# Reading a Helical Face: Side-Chain Chemistry on a DUF1320 Protein

The target is a DUF1320 domain-containing protein from a Planctomycetota bacterium. The site is built almost entirely from helices, and it poses a mixed chemical problem. Nonpolar patches (alanines, I78, F99) lie among acids (D45, D49, E96, E100, D103), neutral amides (Q74, Q82, Q92) and two arginines (R5, R50). A binder must cover the greasy parts without leaving charges badly matched. All structures and outcomes here are computed; nothing has been measured.

Target sequence: MAFQRGHALVPSVVRVVQLTGAQDLKNLEATGELNLTDLLVTASDAIFDRLVADGLTPGALANPEVYERAVAFQFLGILAAQGYLDGQETAQSVAERQFELSDRYYEQVRPRVRGGDAPRTATEAMPEVMNVTPTPLLGGRP

Starting binder, an 88-residue minibinder: MSIKYLKIKIKRAKESLGNPQVLKDYISQLFYIQKKILKDGEKRSDEELEIVLESVKFAIDNEPNAKNIKDYKKEYKEVKKILEKRKQ

In silico complex, binder last:
């Protein structure tokens, strides 16, 4: 059973490779030695716990996906600390670098709260007529 | 890195005492958070440093890898030194 955090952003291993370039994960997944999904949930929980510490409610975010990279690098830090990432350095040093990247991505993004940041939601929910009626060059439903 | 985040992670780690693999993952995260907080350790309040001591002590008590315990004990002593200097 995966963690029951509900609504948490938990990227797939493939997505983590795309976001980070950590090709080692493909080999690690193939060994079957670890439950990478459980570790990804742990990394997601860490980022969302950090949001709680910062005064946010993760379930209320309109844009939780902006934290995908922070989760991905948090996950890599956990793996590195356990010695599961290749490197020319110690496991601790590799882990610290991944955790630092996670920190940077966390701090670069701006959370939005549904309803609490109403101008962005109400104003940017401009009439979907304009967005759904693509101003077709054919003069359809503009 | 905030003390509030460290407190949440300490709580999560204590809740994981029955699961050695998850506990190990939390201890590694605790150590990173502590190091980030301690970069400005001279500026932290005594209350904040006591929370760091609680976290480091938890790691010392529960870390399965003896080699890691040396690093945790070293950090513990460094924080204690800061607090002892402030008693003057």
């Amino acid at each position: 059973m995966a963690f029951q955090r509900g609504h948490a952003l938990v990227p797939s291993v493939v997505r983590v490779v795309q976001l980070t370039g950590a090709q080692d994960l493909k080999n690690l997944e193939a060994t079957g030695e670890l439950n990478l999904t459980d570790l990804l949930v742990t990394a997601s929980d860490a980022i969302f716990d950090r949001l709680v510490a910062d005064g946010l409610t993760p379930g209320a975010l309109a844009n939780p996906e902006v934290y995908e990279r922070a989760v991905a690098f948090q996950f890599l830090g956990i793996l590195a600390a356990q010695g599961y990432l290749d490197g020319q350095e110690t496991a601790q040093s590799v882990a610290e670098r991944q955790f630092e990247l996670s920190d940077r991505y966390y701090e670069q993004v701006r959370p939005r709260v549904r309803g609490g940041d109403a101008p962005r939601t109400a104003t940017e929910a401009m009439p979907e007529v304009m967005n759904v009626t693509p101003t077709p060059l054919l003069g359809g439903r503009p | 890195m905030s003390i509030k985040y460290l407190k949440i992670k300490i709580k999560r780690a204590k809740e994981s005492l029955g699961n050695p693999q998850v506990l190990k993952d939390y201890i590694s995260q605790l150590f990173y958070i502590q190091k980030k907080i301690l970069k400005d350790g001279e500026k932290r309040s005594d209350e904040e440093l006591e929370i760091v001591l609680e976290s480091v002590k938890f790691a010392i008590d529960n870390e399965p890898n003896a080699k890691n315990i040396k690093d945790y004990k070293k950090e513990y002593k460094e924080v204690k030194k800061i607090l002892e200097k402030r008693k003057q």

The starting binder is the first baseline. Each candidate is compared with the current baseline, and its substitutions are kept only if it becomes the new one.

## M1V and Q29R

Binder M1, in the leading loop, lies against target R50. Q29, on helix 2, hydrogen-bonds to target Q74 and covers I78 and F99. What happens when M1 becomes the smaller valine and Q29 a charged arginine?

Prediction: computed binding goes down, and the baseline stands. The model settles on no reliable placement, so the new contacts cannot be read. A likely factor is arginine's charge beside nonpolar I78 and F99, though M1V may share the blame.

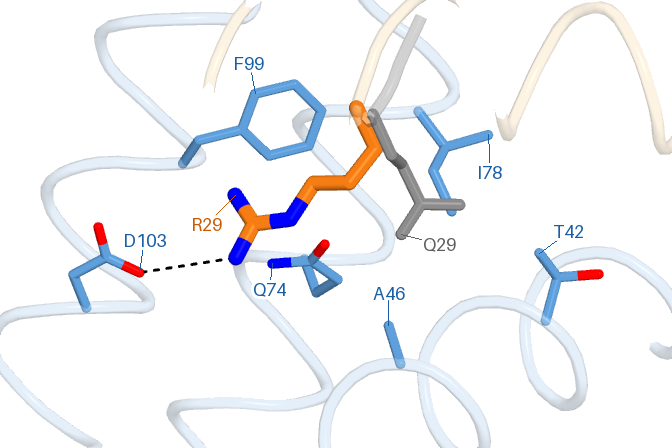
Close-up of Q29R, with the old side chain in gray, the new one in orange and target residues, including Q74, I78 and F99, in blue. Each close-up shows one of several predicted models, with close polar atoms joined by dashes; the text follows the consensus of the predictions, so the two can differ.

## R12A and F31L

R12, on helix 1, forms a salt bridge with target D49 but also sits near the like-charged target R5. F31, on helix 2, rests on target Q92. Does the binder need either side chain at full size?

Prediction: computed binding stays about level, so neither substitution is carried forward. A12 and L31 keep only marginal contact with R5 and Q92. Binder Q21 gains a hydrogen bond to target Q82 while K24 loses its own. Losing the salt bridge may be offset by easing the repulsion from R5.

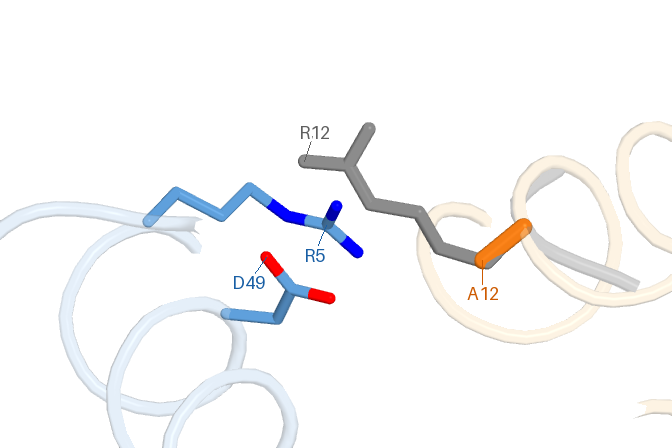
Close-up of R12A beside target residues R5 and D49.

## Y5F and K24S

Y5, on helix 1, hydrogen-bonds to the backbone of target A46 and covers A46, D49 and R50. K24, on helix 2, contacts target Q82 and hydrogen-bonds to it. How much do the hydroxyl of Y5 and the long, charged chain of K24 matter?

Prediction: computed binding is roughly unchanged, and the baseline remains. F5 still covers D49 and R50 and now reaches A53, while S24 keeps a hydrogen bond to Q82. The retained ring and the small polar replacement plausibly preserve enough of the original chemistry.

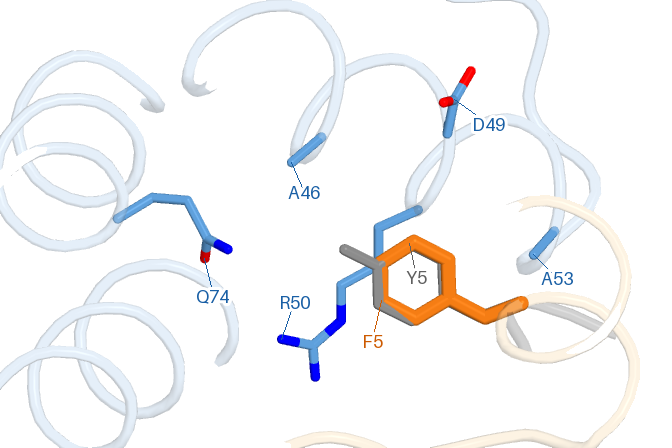
Close-up of Y5F near target residues A46, D49, R50 and A53.

## M1F and Y5F

Here Y5F returns with a different partner. M1 still lies on target R50, and Y5 still bonds to the backbone of A46. Can two phenylalanines serve at this end of the binder?

Prediction: computed binding drops sharply; the baseline is kept. No trustworthy pose emerges. The rigid ring at position 1 may fit poorly where flexible methionine sat, but the pair does not separate that from the loss of the Y5 hydroxyl.

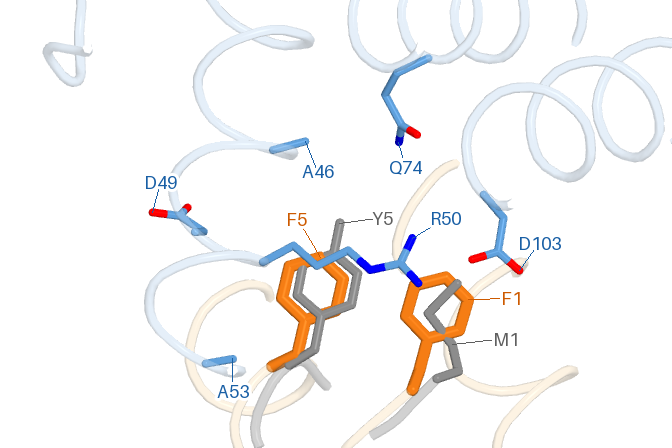
Close-up of Y5F and M1F near target residues A46, D49, R50 and D103.

## M1W

This candidate changes the loop residue alone, replacing the methionine on target R50 with the largest aromatic side chain. Does more surface help?

Prediction: computed binding goes down by a large margin, leaving the baseline in place. The model again gives no dependable placement. Because M1W stands alone, the loss belongs to it, and tryptophan's bulk is the likely problem.

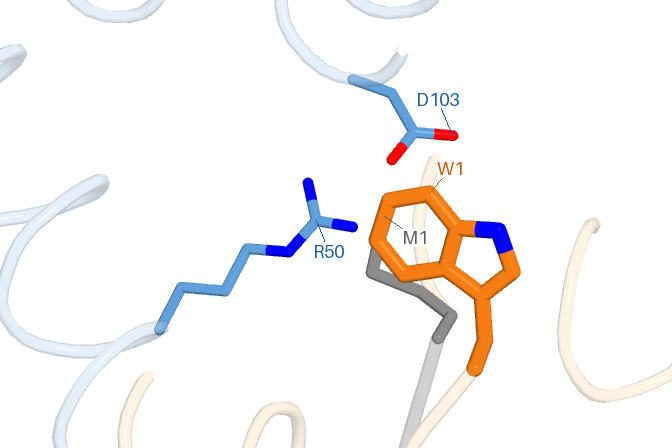
Close-up of M1W near target residues R50 and D103.

## R12E and Q29D

R12 pairs with target D49, and Q29 bonds to target Q74 while covering I78 and F99. What if both binder residues become acids?

Prediction: a steep fall in computed binding, with nothing carried forward. The complex has no confident arrangement. E12 would set a negative charge where an arginine had met D49, and D29 would bring another toward a partly nonpolar patch. Either could hurt, and the pair cannot apportion the loss.

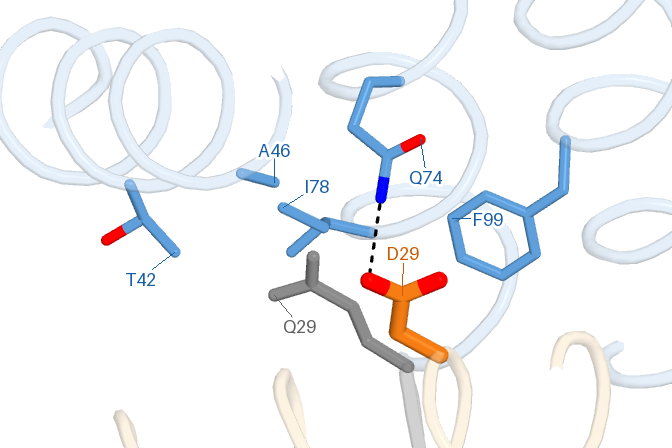
Close-up of Q29D near target residues Q74, I78 and F99.

## I8T and Y32D

I8, on helix 1, covers target D49, V52 and A53. Y32, on helix 2, lies across E96, F99, E100 and D103 and hydrogen-bonds to D103. Can smaller, more polar residues take over?

Prediction: computed binding goes down steeply, and the baseline holds. The pose is too uncertain to read contacts from. A likely reason is that D32 would add a negative charge among three target acids while giving up the ring that met F99. I8T also trades away nonpolar surface, so its share stays open.

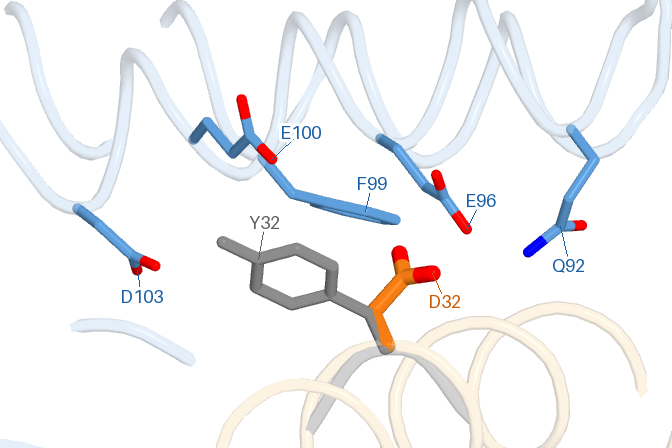
Close-up of Y32D, laid onto the earlier design's pose, near target residues E96, F99, E100 and D103.

## K24Q

K24 touches target Q82 and hydrogen-bonds to it. Glutamine is neutral and slightly shorter. Is the lysine charge useful here?

Prediction: computed binding goes up, and K24Q joins the baseline. Yet Q24 shows no steady contact with the target, so the contacts do not explain the gain. One possibility is that a neutral residue simply suits the surroundings of uncharged Q82 better than a lysine does.

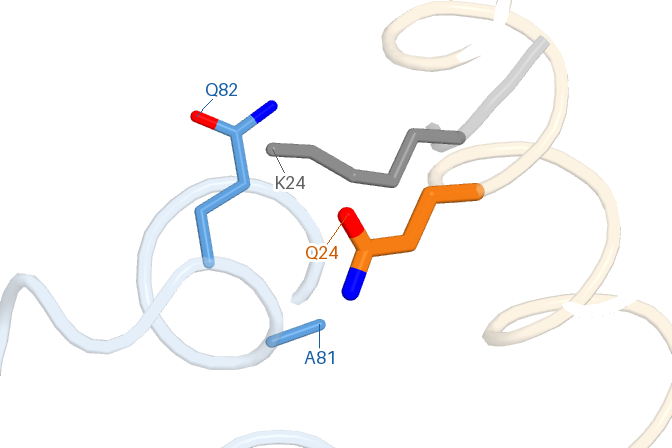
Close-up of K24Q near target residues A81 and Q82.

## D25N

In the new baseline, D25 on helix 2 lies against target I78 and hydrogen-bonds to Q82. Asparagine is nearly the same size but lacks the charge. Does that difference register?

Prediction: computed binding goes down, so D25 stays. N25 keeps both contacts, which means the contact pattern offers no explanation. The substitution removes a negative charge at almost constant size, so the charge itself may matter.

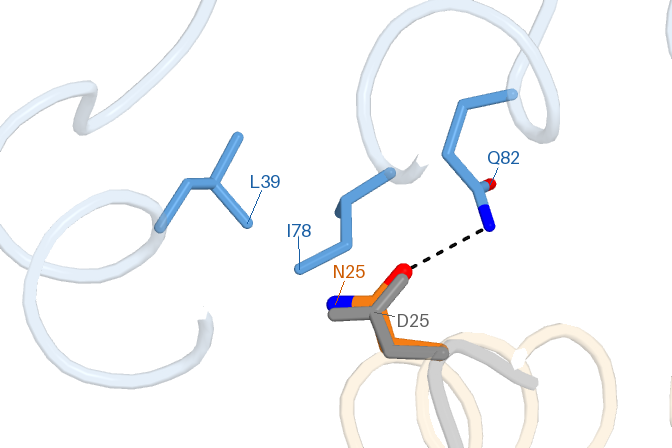
Close-up of D25N near target residues L39, I78 and Q82.

## Q29N

Q29 bonds to target Q74 and covers I78 and F99. Asparagine carries the same amide on a chain one carbon shorter. Is the amide enough?

Prediction: computed binding goes down; Q29 remains in the baseline. N29 keeps the bond to Q74 and the contact with F99 but loses I78. New contacts from binder Q21 to Q82 and S28 to Q92 do not make up for it. The shorter chain probably gives up useful nonpolar cover.

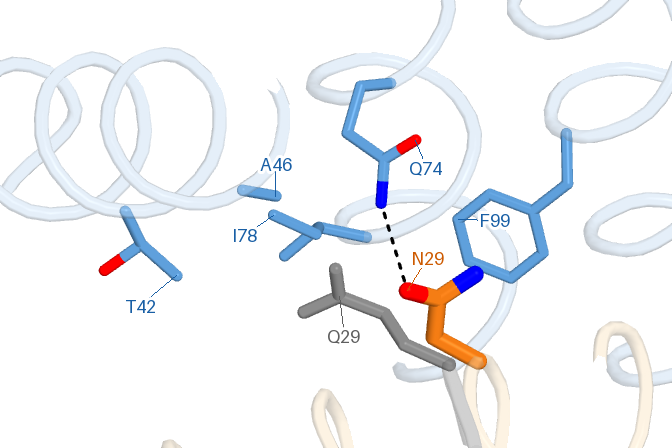
Close-up of Q29N near target residues Q74, I78 and F99.

## R12N and K35Q

R12 bridges to target D49 and also lies against R5, despite the like charge. K35, on helix 2, forms a salt bridge with target E96. Can neutral amides replace both positive charges?

Prediction: computed binding falls heavily, and neither substitution is kept. N12 hydrogen-bonds to both R5 and D49, but Q35 has no steady target contact. Two salt bridges to target acids are gone, a plausible cost that the new hydrogen bonds do not repay.

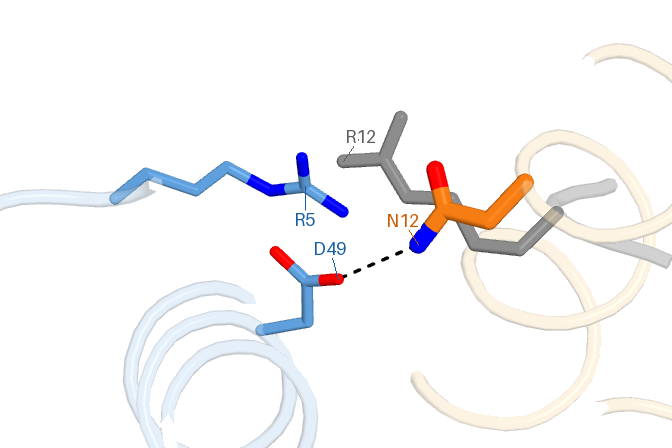
Close-up of R12N near target residues R5 and D49.

## K4E and Q24F

K4, on helix 1, rests on target A53, and Q24 has no steady contact. What follows from reversing the charge at position 4 and putting an aromatic ring at 24?

Prediction: computed binding goes down, and the baseline is unchanged. E4 still touches A53, F24 now covers Q82, and R12 gains a salt bridge with target D45. These contacts do not account for the decline. A negative charge on a binder facing several acids is one possible cost, but F24 is not excluded.

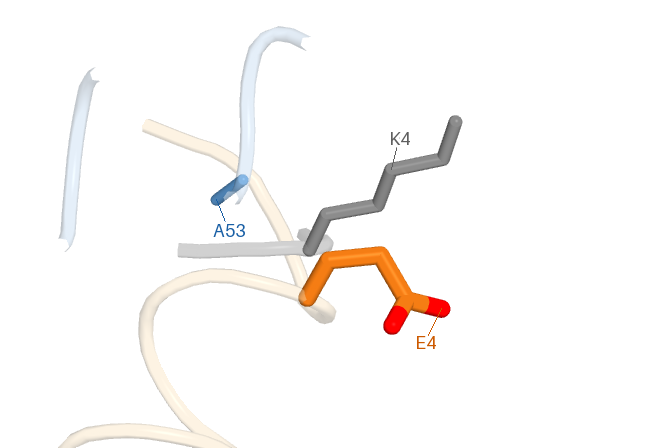
Close-up of K4E near target residue A53.

## D25N and I51T

D25N appears again, now with a change at I51 on helix 3, which has no steady target contact. Can a residue away from the interface still influence the result?

Prediction: computed binding goes down sharply, and neither change is retained. The pose is no longer reliable. D25N alone gave a milder decline against this same baseline, so I51T probably adds to the damage. Swapping a nonpolar residue for a polar one may disturb the binder's own packing.

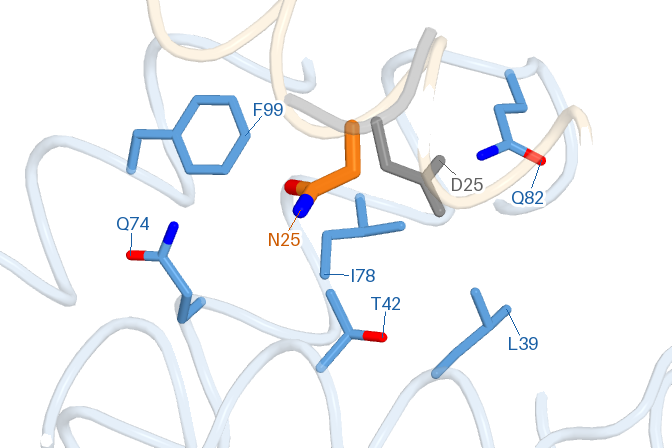
Close-up of D25N near target residues L39, I78, Q82 and F99.

## R12A

Alanine at position 12 is now tested alone, in the baseline carrying Q24. R12 touches target R5 and bridges to D49. Is it dispensable here?

Prediction: computed binding goes down by a wide margin, so R12 stays. A12 barely meets R5. Binder K9 picks up a salt bridge with D49, Y5 reaches A53 and Q24 reaches Q82, but these gains do not compensate. Losing the arginine's charge and reach is the likely cost. The earlier pairing with F31L was near neutral, so the effect appears to depend on the rest of the binder.

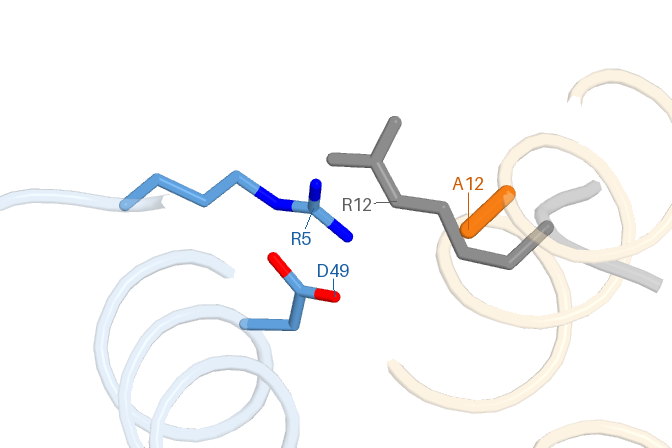
Close-up of R12A near target residues R5 and D49, in the baseline carrying Q24.

## K9M and L23A

K9, on helix 1, only grazes target A46. L23, on helix 2, has no steady target contact. What does a nonpolar chain at 9 do, combined with a smaller one at 23?

Prediction: computed binding goes up by a large margin, and both substitutions enter the baseline. M9 now lies firmly on A46, while A23 still makes no steady contact. Elsewhere, M1 reaches D103, Y5 reaches A53 and Y26 covers T42. Nonpolar methionine plausibly suits alanine better than lysine does, but the pair does not isolate either change.

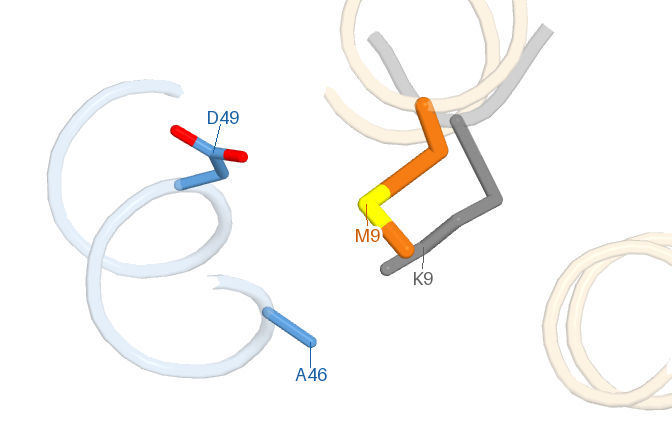
Close-up of K9M near target residues A46 and D49.

## E75Q

E75, on helix 4, has no steady contact with the target. Does removing its charge matter?

Prediction: computed binding stays about where it was, and the baseline keeps E75. Q75 also makes no steady contact. Binder D25 gains target L39 while M1 loses D103. Distance from the target probably explains the small effect.

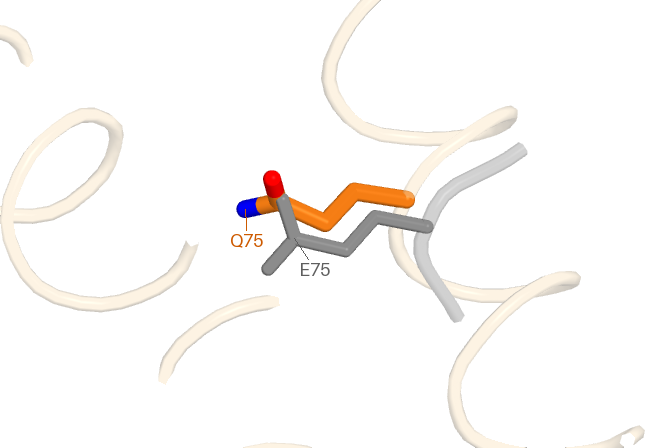
Close-up of E75Q, with no target residue close enough to be drawn.

## K85R

K85, also on helix 4, makes no steady target contact. Arginine keeps the positive charge. Is the swap noticeable?

Prediction: essentially no change in computed binding, and K85 stays. R85 makes no steady contact either, and with the charge preserved, little difference would be expected.

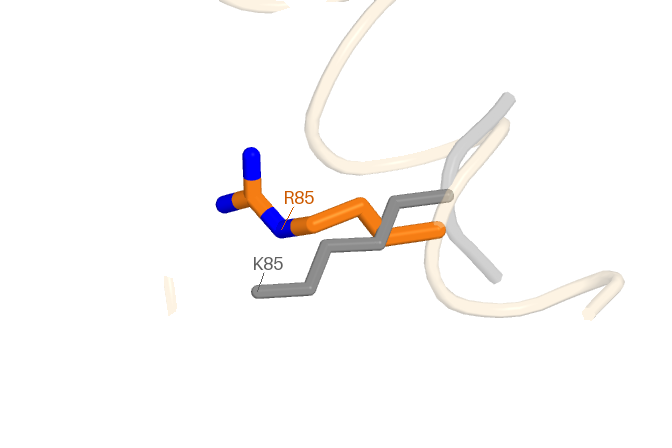
Close-up of K85R, with no target residue close enough to be drawn.

## Y5F and Y32H

Y5 bonds to the backbone of target A46 and covers D49, R50 and A53. Y32 covers F99 and E100 and hydrogen-bonds to E100. Can other aromatic rings stand in for both tyrosines?

Prediction: computed binding plunges, and both tyrosines remain. The model finds no dependable pose. F5 lacks the hydroxyl, and histidine offers a smaller, more polar ring. Either could contribute, and the pair leaves their shares unresolved.

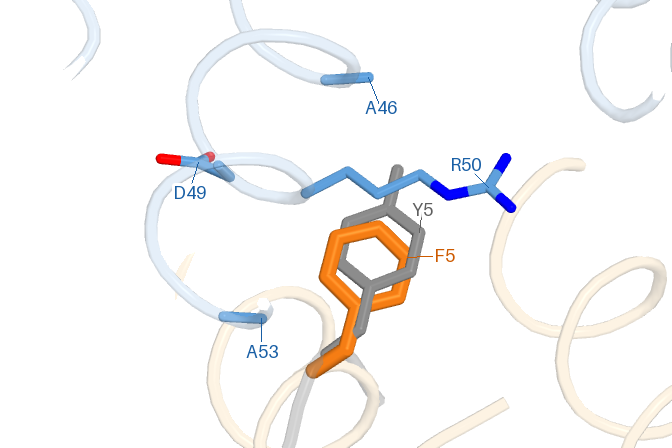
Close-up of Y5F, laid onto the earlier design's pose, near target residues A46, D49, R50 and A53.

## S28M and Y32N

S28, on helix 2, makes slight contact with target A81, Q82 and F99; Y32 acts as before. Does added nonpolar surface at 28 balance a small amide at 32?

Prediction: computed binding goes down greatly, and the baseline stands. M28 covers A81, but N32 keeps only F99, losing E100 and its hydrogen bond. M1 loses D103, and F31 loses Q92. Giving up tyrosine's large ring is a likely cost, though S28M may contribute.

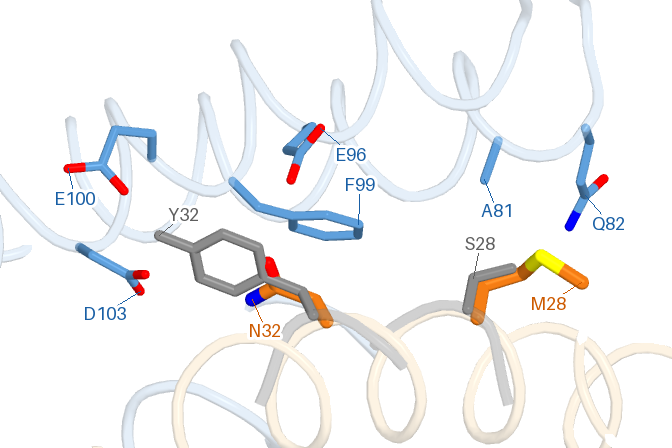
Close-up of Y32N and S28M near target residues A81, Q82, F99 and E100.

## The resulting binder

The best candidate is the one that introduced K9M and L23A on top of K24Q. Those three substitutions separate it from the starting binder, over which its computed binding is up by a large margin.

Final binder: MSIKYLKIMIKRAKESLGNPQVAQDYISQLFYIQKKILKDGEKRSDEELEIVLESVKFAIDNEPNAKNIKDYKKEYKEVKKILEKRKQ

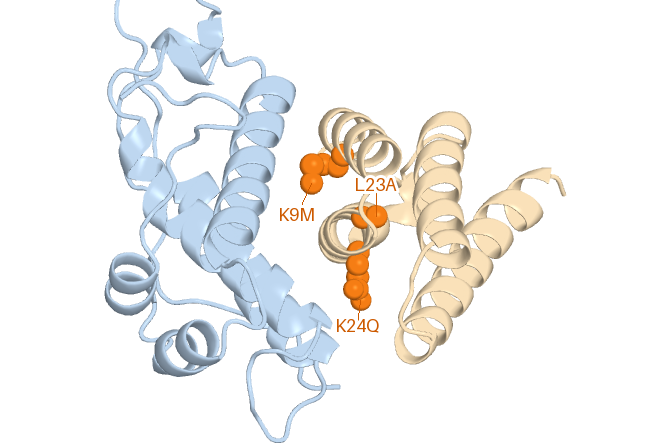
The whole final complex, with the target in pale blue, the binder in pale orange and the side chains that differ from the start as orange spheres.

## What this target wants from a binder

The predictions favor two binder helices doing most of the work. On helix 1, position 12 favors arginine, which pairs with target D49; alanine alone cost a great deal in the later baseline, though it was tolerated earlier beside F31L. Position 9 appears to favor a nonpolar chain against A46, with credit shared with L23A. Position 5 suits tyrosine, but phenylalanine was tolerated in one pairing and failed in two others, so the hydroxyl's value is unsettled. At position 1, methionine is favored: tryptophan alone was costly, and valine and phenylalanine declined in company.

On helix 2, position 29 wants glutamine's neutral amide and its full length, since asparagine alone fell short and the charged replacements declined in pairs. Position 32 favors tyrosine near F99 and E100; aspartate, histidine and asparagine all did badly, though always with a partner. Position 25 favors aspartate over asparagine, for reasons the contacts do not show. Position 24 favors neutral, polar glutamine over lysine. A positive residue at 35 fits target E96, but its loss was tested only alongside R12N.

What to avoid, as far as these predictions go, is a new acid facing the target's acidic stretch, a bulky ring at position 1, and the assumption that a residue without target contacts is always free to change. Helix 4 tolerated two mild swaps, whereas I51T on helix 3 probably did harm. Nor does keeping a contact guarantee a good result, as D25N shows.